The target is the M57 family metalloprotease from Gynurincola endophyticus.

Target sequence: EGDLFISNDHLLQAENYAIQSLNSNEEHYRHVNLVTGLPRVISIRVNASLPASYITATNAAIARYNALGLSLTFTRVTTGGSIVINGVTGTSYLSMSGFPTGGNPYGSIDLNRSYLDTWASNTVVSVITHAIGHCIGFHHTDYYSATACNMDIVSGPSGIPVIIPGIPSSVPSWMNSCISNGMNIPFSVDDVLALNYVY

Starting nanobody, numbered sequentially along the chain: QVKLQESGGGLVQPGGSLRLSCASSVPIFSTYVMGWYRQAPGKQRELVAGIYGSTITKYADSVKGRFTISRDDAKNTVFLQMNSLTTEDTAVYYCNALRVKRGLRYDYWGQGTQVTVSS

Predicted complex (target, then binder):
Amino acid sequence: EGDLFISNDHLLQAENYAIQSLNSNEEHYRHVNLVTGLPRVISIRVNASLPASYITATNAAIARYNALGLSLTFTRVTTGGSIVINGVTGTSYLSMSGFPTGGNPYGSIDLNRSYLDTWASNTVVSVITHAIGHCIGFHHTDYYSATACNMDIVSGPSGIPVIIPGIPSSVPSWMNSCISNGMNIPFSVDDVLALNYVY
Amino acid sequence: QVKLQESGGGLVQPGGSLRLSCASSVPIFSTYVMGWYRQAPGKQRELVAGIYGSTITKYADSVKGRFTISRDDAKNTVFLQMNSLTTEDTAVYYCNALRVKRGLRYDYWGQGTQVTVSS
């Protein structure tokens, strides 16, 4: 509910934000498909075959999202799960996920154990947080950048990313395509705004 | 509705410090991104610092290392500690509360407080 009004100053700033977003080096982007049925609890299961460190990292990623006051919340479960986190080896990418369909989050995240088993814990948390972002409908913020990385694969229908208006990025976003071992990429102020815009 | 009141502006010499306060009429914890903006004569209003929650902060490059944004939840107050001030920091400083939710944007501004850095 909250306070909802539009001031004269707000209307002028809304148009300026739209112009600003068209000129930014990076943007927040969403997929046309989103999770619906808000407010919603999304269950996440970590496949039992994964080392315990992935459970710890998933709990931390969940805590990052649940601290934001979104109309989505996440809970870890040991059976079932709307999203299942799996381990793979021998792939060229760090993770594979996808975009929502039918109002539901993408149902799986594959994590490359060949890299992630030995990476810093906060980096693994950041990779999982990023992959969950795709599962609920967020694209890479550097999607159009010549310096974008191709470190993850996102399944589902292709489509032109939809700009989330008026939310430029001045720091690396949790949805930036690049990450190296040792990095920690918590949510930025702009990430919080983008997440709340959508959810 | 959110009402914001800035205080703590004034005249200060280069190298000095000021602490700005912004009191909010409603609880600001976990719902709003609180921010400080400034506008110098003839220039566009620019972001100085923002904060969400207790640890998620953002600073303009021109103030990094000199300014610190913080909050006191019990007082519904956001602060901007400004150290090592220069004449380039002279501006009207505005407090902002921004909430974005499901396609809607709620944007509230204080009246501003003048900061003047001059010898």

However plausible they look, the structures and binding effects that follow are all computed, not measured.

## Tyr108Gln

Q: Is this binder improved by Tyr108Gln?

A: It appears not; predicted binding hardly changes. Tyr108, in the binder's CDR3 loop, has no lasting contact with the target. The pose shifts and glutamine grazes target Ser7 and Asp9, while binder Ile56 loses its contact with target Phe187. The starting design remains the running best.

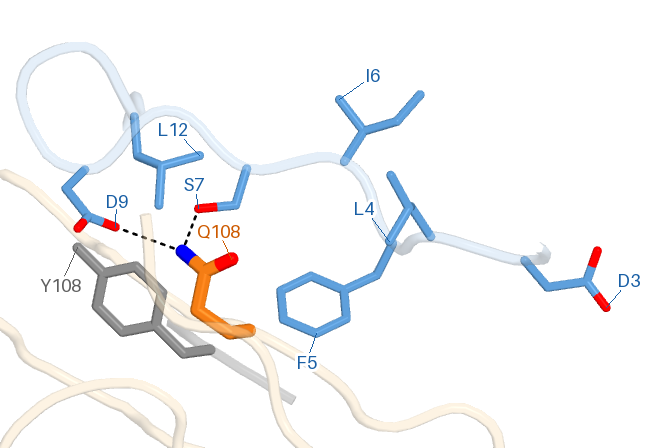
Tyr108Gln, with the old side chain gray, the new one orange, and target residues, including Ser7 and Asp9, blue. In every panel, a dashed line is a polar contact in that particular model; some don't hold up in repeat predictions, and the text doesn't count them.

## Asp107Glu

Q: Might you tell me whether Asp107Glu makes this a weaker binder?

A: Not weaker, just about equivalent in the prediction. Asp107 in CDR3 only brushes target Gln13 and Tyr17, and the longer glutamate, in a shifted pose, finds no regular partner. Those glancing contacts seem to matter little, and we keep aspartate.

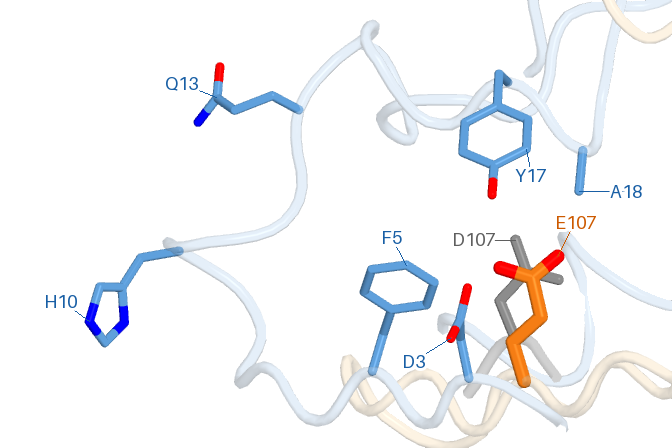
Asp107Glu, shown with target residues including Gln13 and Tyr17.

## Tyr108Lys

Q: Good or bad for binding: Tyr108Lys?

A: Neither, as modelled. The pose moves, but lysine engages the target no more than tyrosine does. Aromatic, neutral polar and positive side chains all fare alike here, which suggests that this position lies outside the working interface. Tyrosine stays.

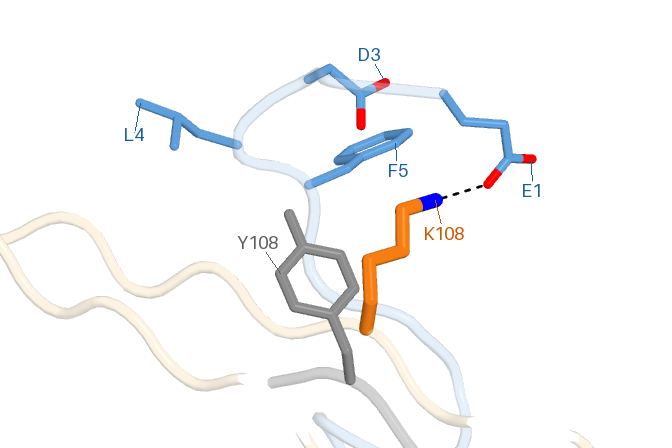
Tyr108Lys, shown with target Glu1, Asp3, Leu4 and Phe5.

## Tyr52Gly

Q: Does Tyr52Gly reduce binding to the target?

A: Yes, it sharply reduces predicted binding. Tyr52 in CDR2 hydrogen-bonds to the backbone of target Leu68 and rests against both Leu68 and Val192. Glycine has no side chain to do either job, and the mutant cannot be placed reliably on the target. The tyrosine probably serves as an anchor, and we retain it.

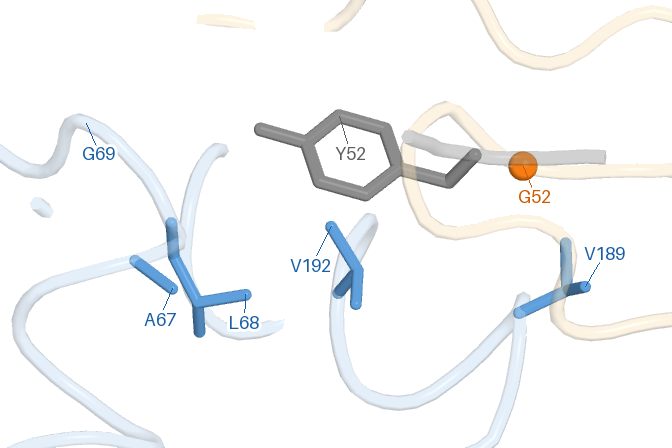
Tyr52Gly, shown with target residues including Leu68 and Val192.

## Tyr52Gly/Gly53Ile/Tyr106Ser

Q: Would the Tyr52Gly/Gly53Ile/Tyr106Ser mutant bind less well than the running best?

A: Yes, it is predicted to bind far less well. Neither Gly53 in CDR2 nor Tyr106 in CDR3 has a stable target contact beforehand, and the mutant yields no trustworthy pose. Removing Tyr52 is damaging enough alone, so we can say only that the other substitutions fail to rescue it. None is kept.

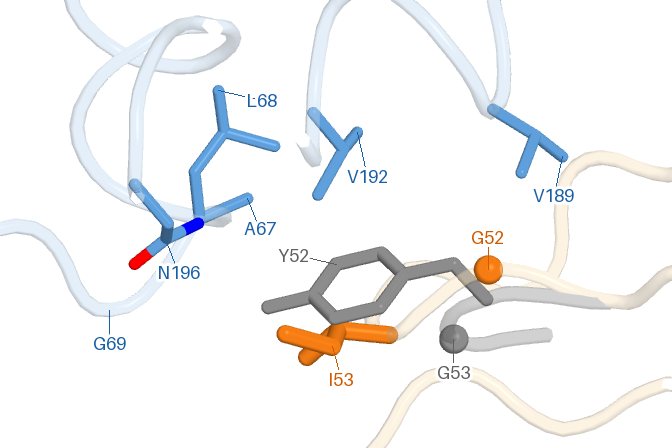
Tyr52Gly/Gly53Ile laid onto the earlier pose, with target residues including Leu68, Val192 and Asn196.

## Lys58Tyr/Leu98Trp/Asp107Ser

Q: Tell me, does Lys58Tyr/Leu98Trp/Asp107Ser leave binding better or worse than in the running best?

A: Far worse, by prediction. Lys58 in CDR2 normally forms a salt bridge with target Asp190, hydrogen-bonds to Ser170 and lies against Val189. In CDR3, Leu98 meets target Leu193, while Asp107 is peripheral. Two bulky aromatics may crowd the interface, but without a dependable pose or separate tests we cannot assign blame. The mutant is dropped.

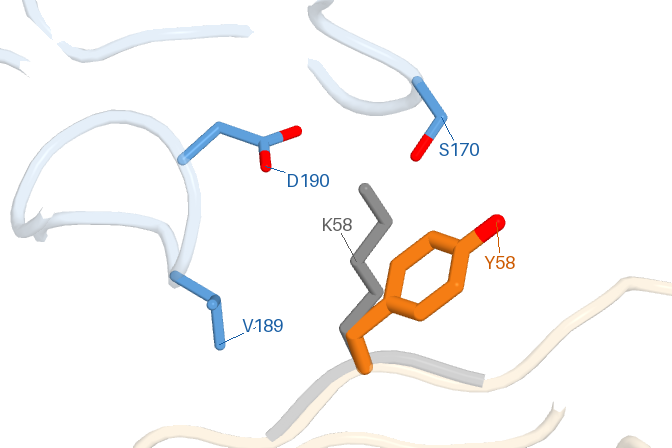
Lys58Tyr laid onto the earlier pose, with target Ser170, Val189 and Asp190.

## Gly103Asn

Q: Is this binder improved by Gly103Asn?

A: It appears not; computed binding worsens greatly. Gly103 in CDR3 makes a backbone-to-backbone hydrogen bond with target Tyr197, which asparagine loses. As the pose shifts, binder Val100 leaves target Leu193, and binder Lys101 loses its hydrogen bonds to target Gly69 and Ser71. A side chain here may disturb how the whole loop sits, so glycine stays.

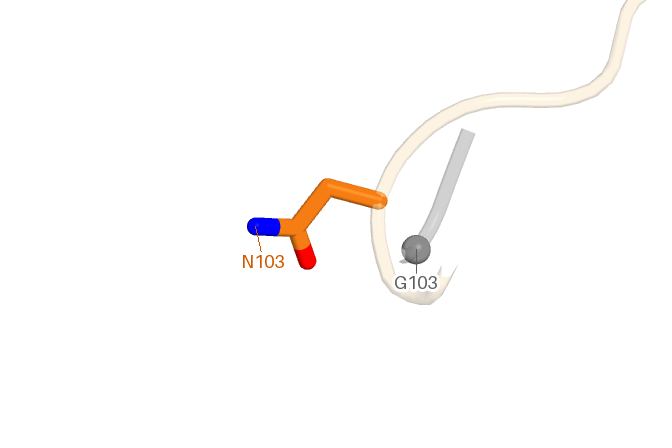
Gly103Asn, with the old binder laid onto the new pose and no target residue near enough to draw.

## Val100Asp

Q: I wonder, does Val100Asp make this a weaker binder?

A: Not weaker; the two are predicted to be roughly equivalent. Val100 in CDR3 sits against Leu193 and Tyr197 on a target helix, and aspartate keeps only the Tyr197 contact. In the shifted pose, binder Lys101 trades hydrogen bonds with target Gly69 and Ser71 for one to Asn196, while binder Arg102 trades its bond with target Asn196 for one to Val198. Gains may offset losses, and the running best is unchanged.

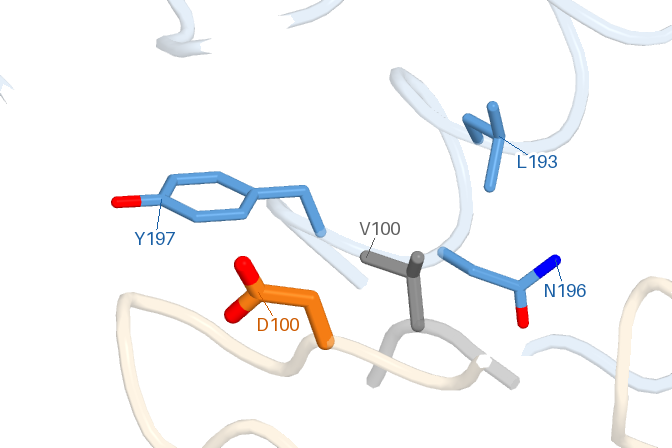
Val100Asp, shown with target Leu193, Asn196 and Tyr197.

## Lys101Ser

Q: Good or bad for binding: Lys101Ser?

A: Bad, according to the prediction. Lys101 in CDR3 hydrogen-bonds to target Ser71 and to the backbones of Gly69 and Tyr199. Serine merely skims target Asn196 and Tyr197. Although polar, it is presumably too short to reach lysine's partners, and we keep lysine.

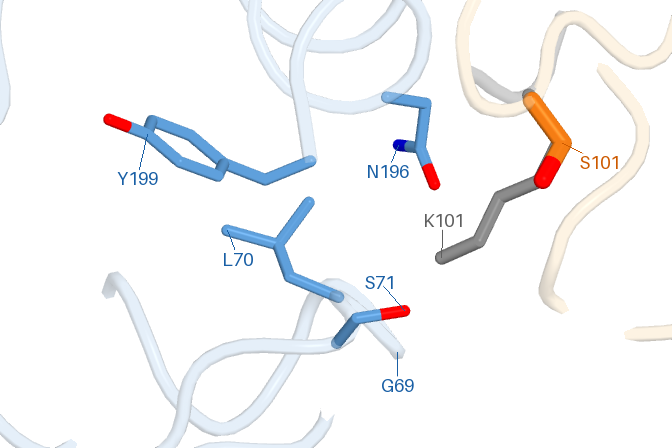
Lys101Ser, shown with target residues including Gly69, Ser71 and Tyr199.

## Arg102Phe

Q: Does Arg102Phe reduce binding to the target?

A: No, it increases predicted binding. Arg102 in CDR3 lies against target Leu38 and Tyr199, and its backbone hydrogen-bonds to those of Asn196 and Tyr197. Phenylalanine preserves all of this and adds contact with target Ser71 and Val198. An uncharged ring likely suits this largely nonpolar patch better.

The pose also shifts, with binder Lys101 giving up its bond to target Ser71 and settling against Asn196. This mutant becomes the running best.

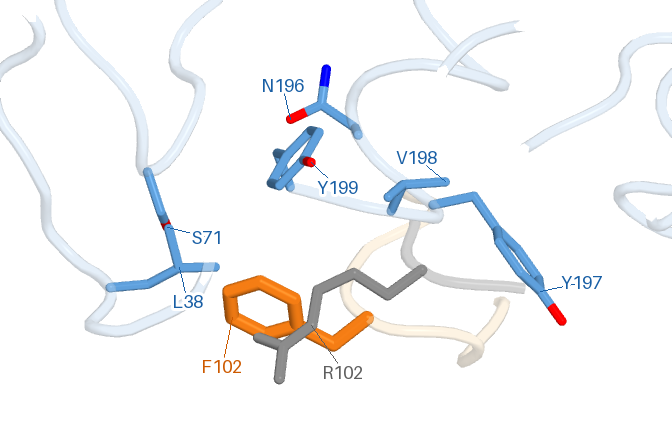
Arg102Phe, shown with target residues including Leu38, Ser71, Val198 and Tyr199.

## Val100Thr

Q: Would the Val100Thr mutant bind less well than the running best?

A: No, it is expected to bind better. Threonine has nearly valine's shape and still fits against target Leu193 and Tyr197, but it also hydrogen-bonds to their backbones. Swapping a methyl for a hydroxyl thus seems to add polar bonding without sacrificing packing. In the adjusted pose, binder Lys101 regains its bond to target Ser71 and stops leaning on Asn196. We carry Thr100 forward with Phe102.

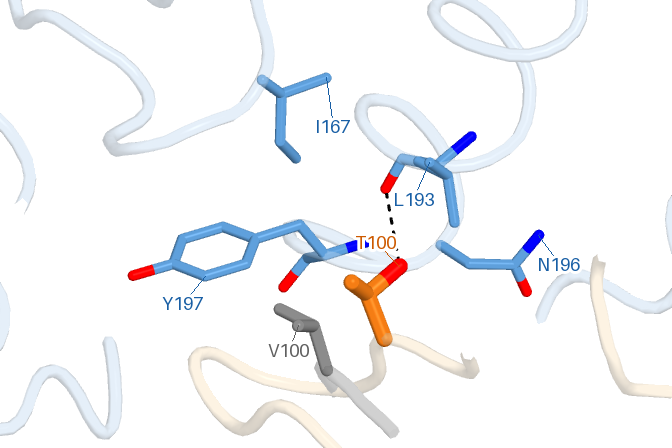
Val100Thr, shown with target Ile167, Leu193, Asn196 and Tyr197.

## Leu98Met

Q: Tell me, is binding better or worse with Leu98Met?

A: Worse, as computed. Both side chains at this CDR3 position touch target Leu193, so the contacts do not explain the decline. The running best stays as it is.

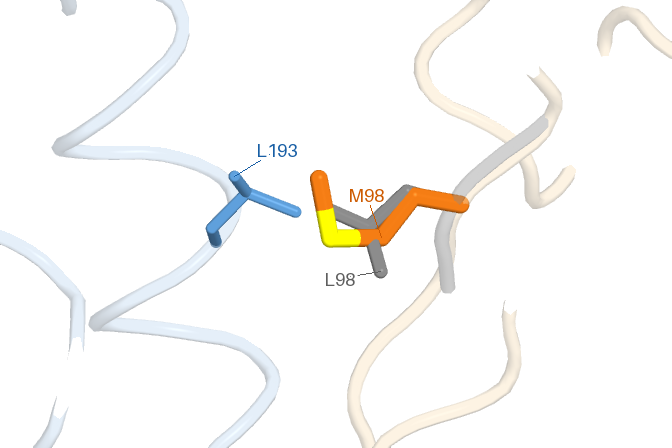
Leu98Met, with the old binder laid onto the new pose beside target Leu193.

## Gly50Asn/Tyr52Lys/Leu104Asn

Q: Is this binder improved by Gly50Asn/Tyr52Lys/Leu104Asn?

A: It appears not; predicted binding falls steeply, and no convincing pose emerges. Beforehand, Gly50 in CDR2 only grazes target Val189, as Leu104 in CDR3 does target Ile6 and Tyr197. Losing the Tyr52 ring from target Leu68 and Val192 is a plausible cause, given Tyr52Gly, but the other substitutions could contribute. We keep none of them.

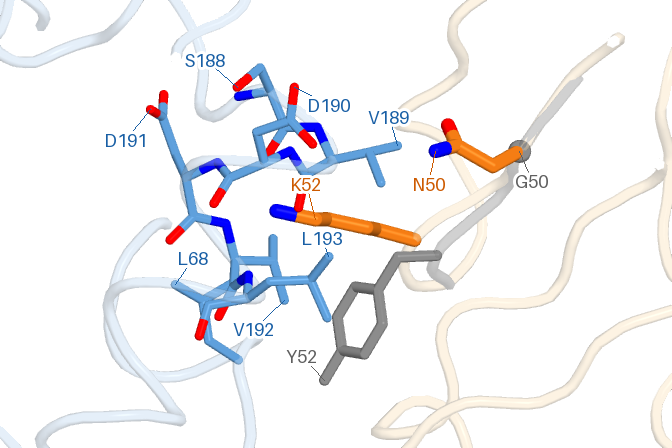
Gly50Asn/Tyr52Lys laid onto the earlier pose, with target residues including Leu68, Val189 and Val192.

## Gly103Leu

Q: Could you tell me whether Gly103Leu makes this a weaker binder?

A: Yes, a weaker one in the prediction. The pose shifts, yet leucine keeps the backbone hydrogen bond to target Tyr197 and even adds packing against it. The contacts alone do not account for the loss; perhaps accommodating a side chain strains the loop. Glycine is retained.

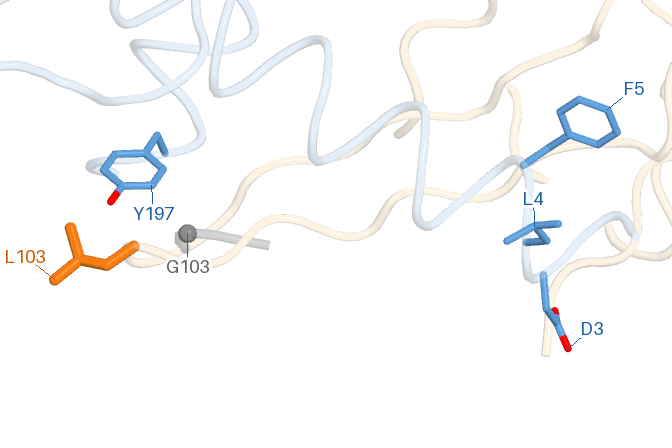
Gly103Leu, shown with target Asp3, Leu4, Phe5 and Tyr197.

## Lys58Asn/Leu98Met/Arg105Thr

Q: Good or bad for binding: Lys58Asn/Leu98Met/Arg105Thr?

A: Good, the prediction says. In CDR2, Asn58 gives up lysine's salt bridge to target Asp190 and hydrogen bond to Ser170. It nestles instead against Val171, Ser188 and Val189, bonding to the Val189 backbone. In CDR3, Met98 reaches target Pro168 as well as Leu193, while Thr105 loses arginine's bond to the target Gly166 backbone and only brushes Tyr197.

The pose shifts, bringing binder Val33 onto target Val192 and framework Leu47 onto target Ser170, while binder Tyr52 stops packing against target Leu68. Since Leu98Met alone is unfavorable, its effect may depend on its companions, or they may outweigh it. No single substitution can take the credit, and all three enter the running best.

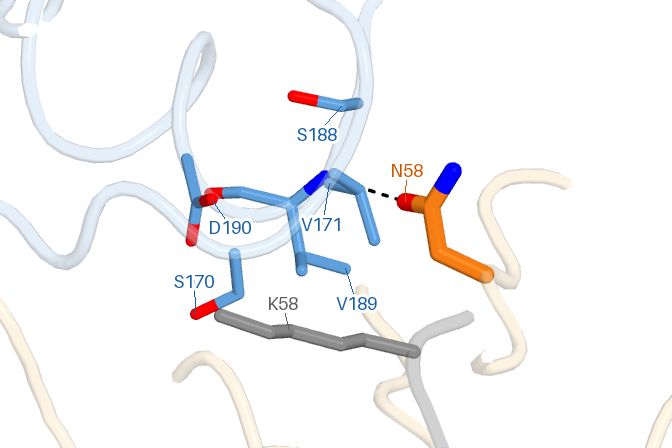
Lys58Asn, shown with target Ser170, Val171, Ser188, Val189 and Asp190.

## Ser30Lys

Q: Does Ser30Lys reduce binding to the target?

A: No, predicted binding holds. Neither residue at this CDR1 position keeps in contact with the target, so the added charge probably faces solvent. Serine stays.

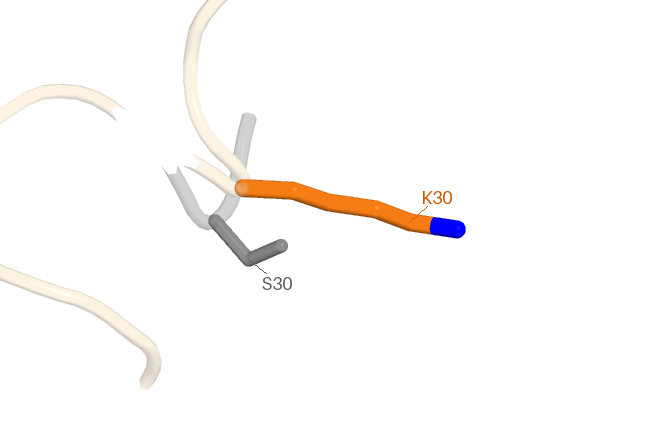
Ser30Lys, with the old binder laid onto the new pose and no target residue close enough to show.

## Ser54Glu

Q: Would the Ser54Glu mutant bind less well than the running best?

A: No, about as well, by prediction. Although position 54 lies in CDR2 between the binder's contacting residues Tyr52 and Ile56, neither serine nor glutamate finds a lasting partner. The substitution is not carried forward.

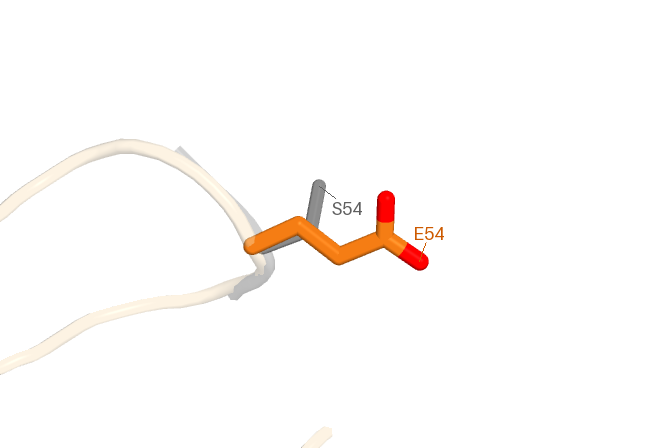
Ser54Glu, with no target residue near enough to appear.

## Gly103Asp

Q: Tell me, does Gly103Asp leave the binder better or worse off than the running best?

A: Much worse in modelled binding. Aspartate keeps the backbone bond to target Tyr197 and presses against that residue, but binder Lys101 loses a hydrogen bond to target Asn196. That modest change hardly explains so large a drop. With asparagine and leucine also unfavorable, the loop probably depends on glycine's small size or backbone freedom, and we keep it.

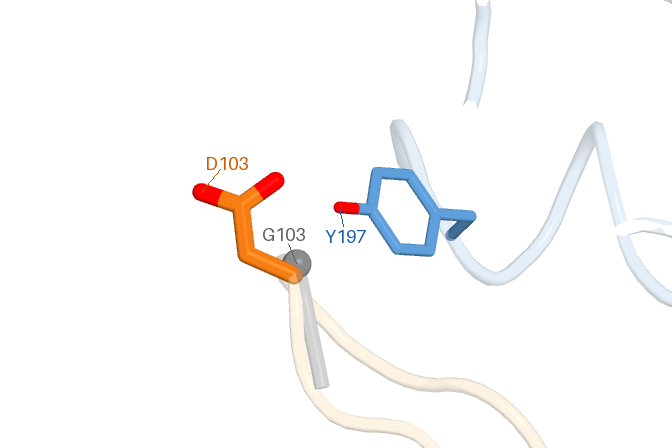
Gly103Asp, shown with target Tyr197.

## What this target wants

The best design overall is Lys58Asn/Leu98Met/Val100Thr/Arg102Phe/Arg105Thr. It is predicted to bind far better than the starting nanobody, with a confidently modelled interface.

Final sequence: QVKLQESGGGLVQPGGSLRLSCASSVPIFSTYVMGWYRQAPGKQRELVAGIYGSTITNYADSVKGRFTISRDDAKNTVFLQMNSLTTEDTAVYYCNAMRTKFGLTYDYWGQGTQVTVSS

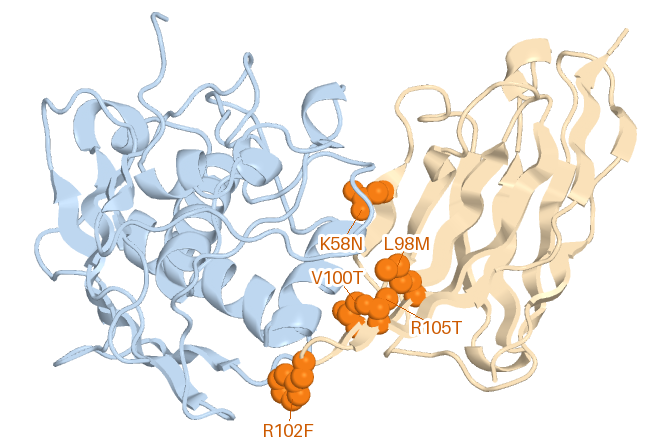
The final complex, with the target pale blue, the binder pale orange and the substituted side chains as orange spheres.

The predictions favor a binder that covers the target's helical stretch from Val189 to Val198, combining nonpolar packing with hydrogen bonds to the backbone. In CDR3, they favor a small hydroxyl-bearing threonine at 100, a long hydrogen-bond donor such as lysine at 101, an aromatic ring at 102 and glycine at 103.

Elsewhere, they favor tyrosine at 52 to bridge target Leu68 and Val192, while the binder's nonpolar Val33 and Ile56, never varied here, cover the surface around target Val189. Binder Asn58, Met98 and Thr105 are favored as a set, with no need for the original salt bridge.

The changes to avoid, on these predictions, are removing the ring at 52, shortening Lys101 to serine, adding a side chain at 103, introducing Met98 alone, and the combination that puts bulky aromatics at 58 and 98. The single substitutions tried at binder positions 30, 54, 107 and 108, which scarcely meet the target, offer no predicted gain.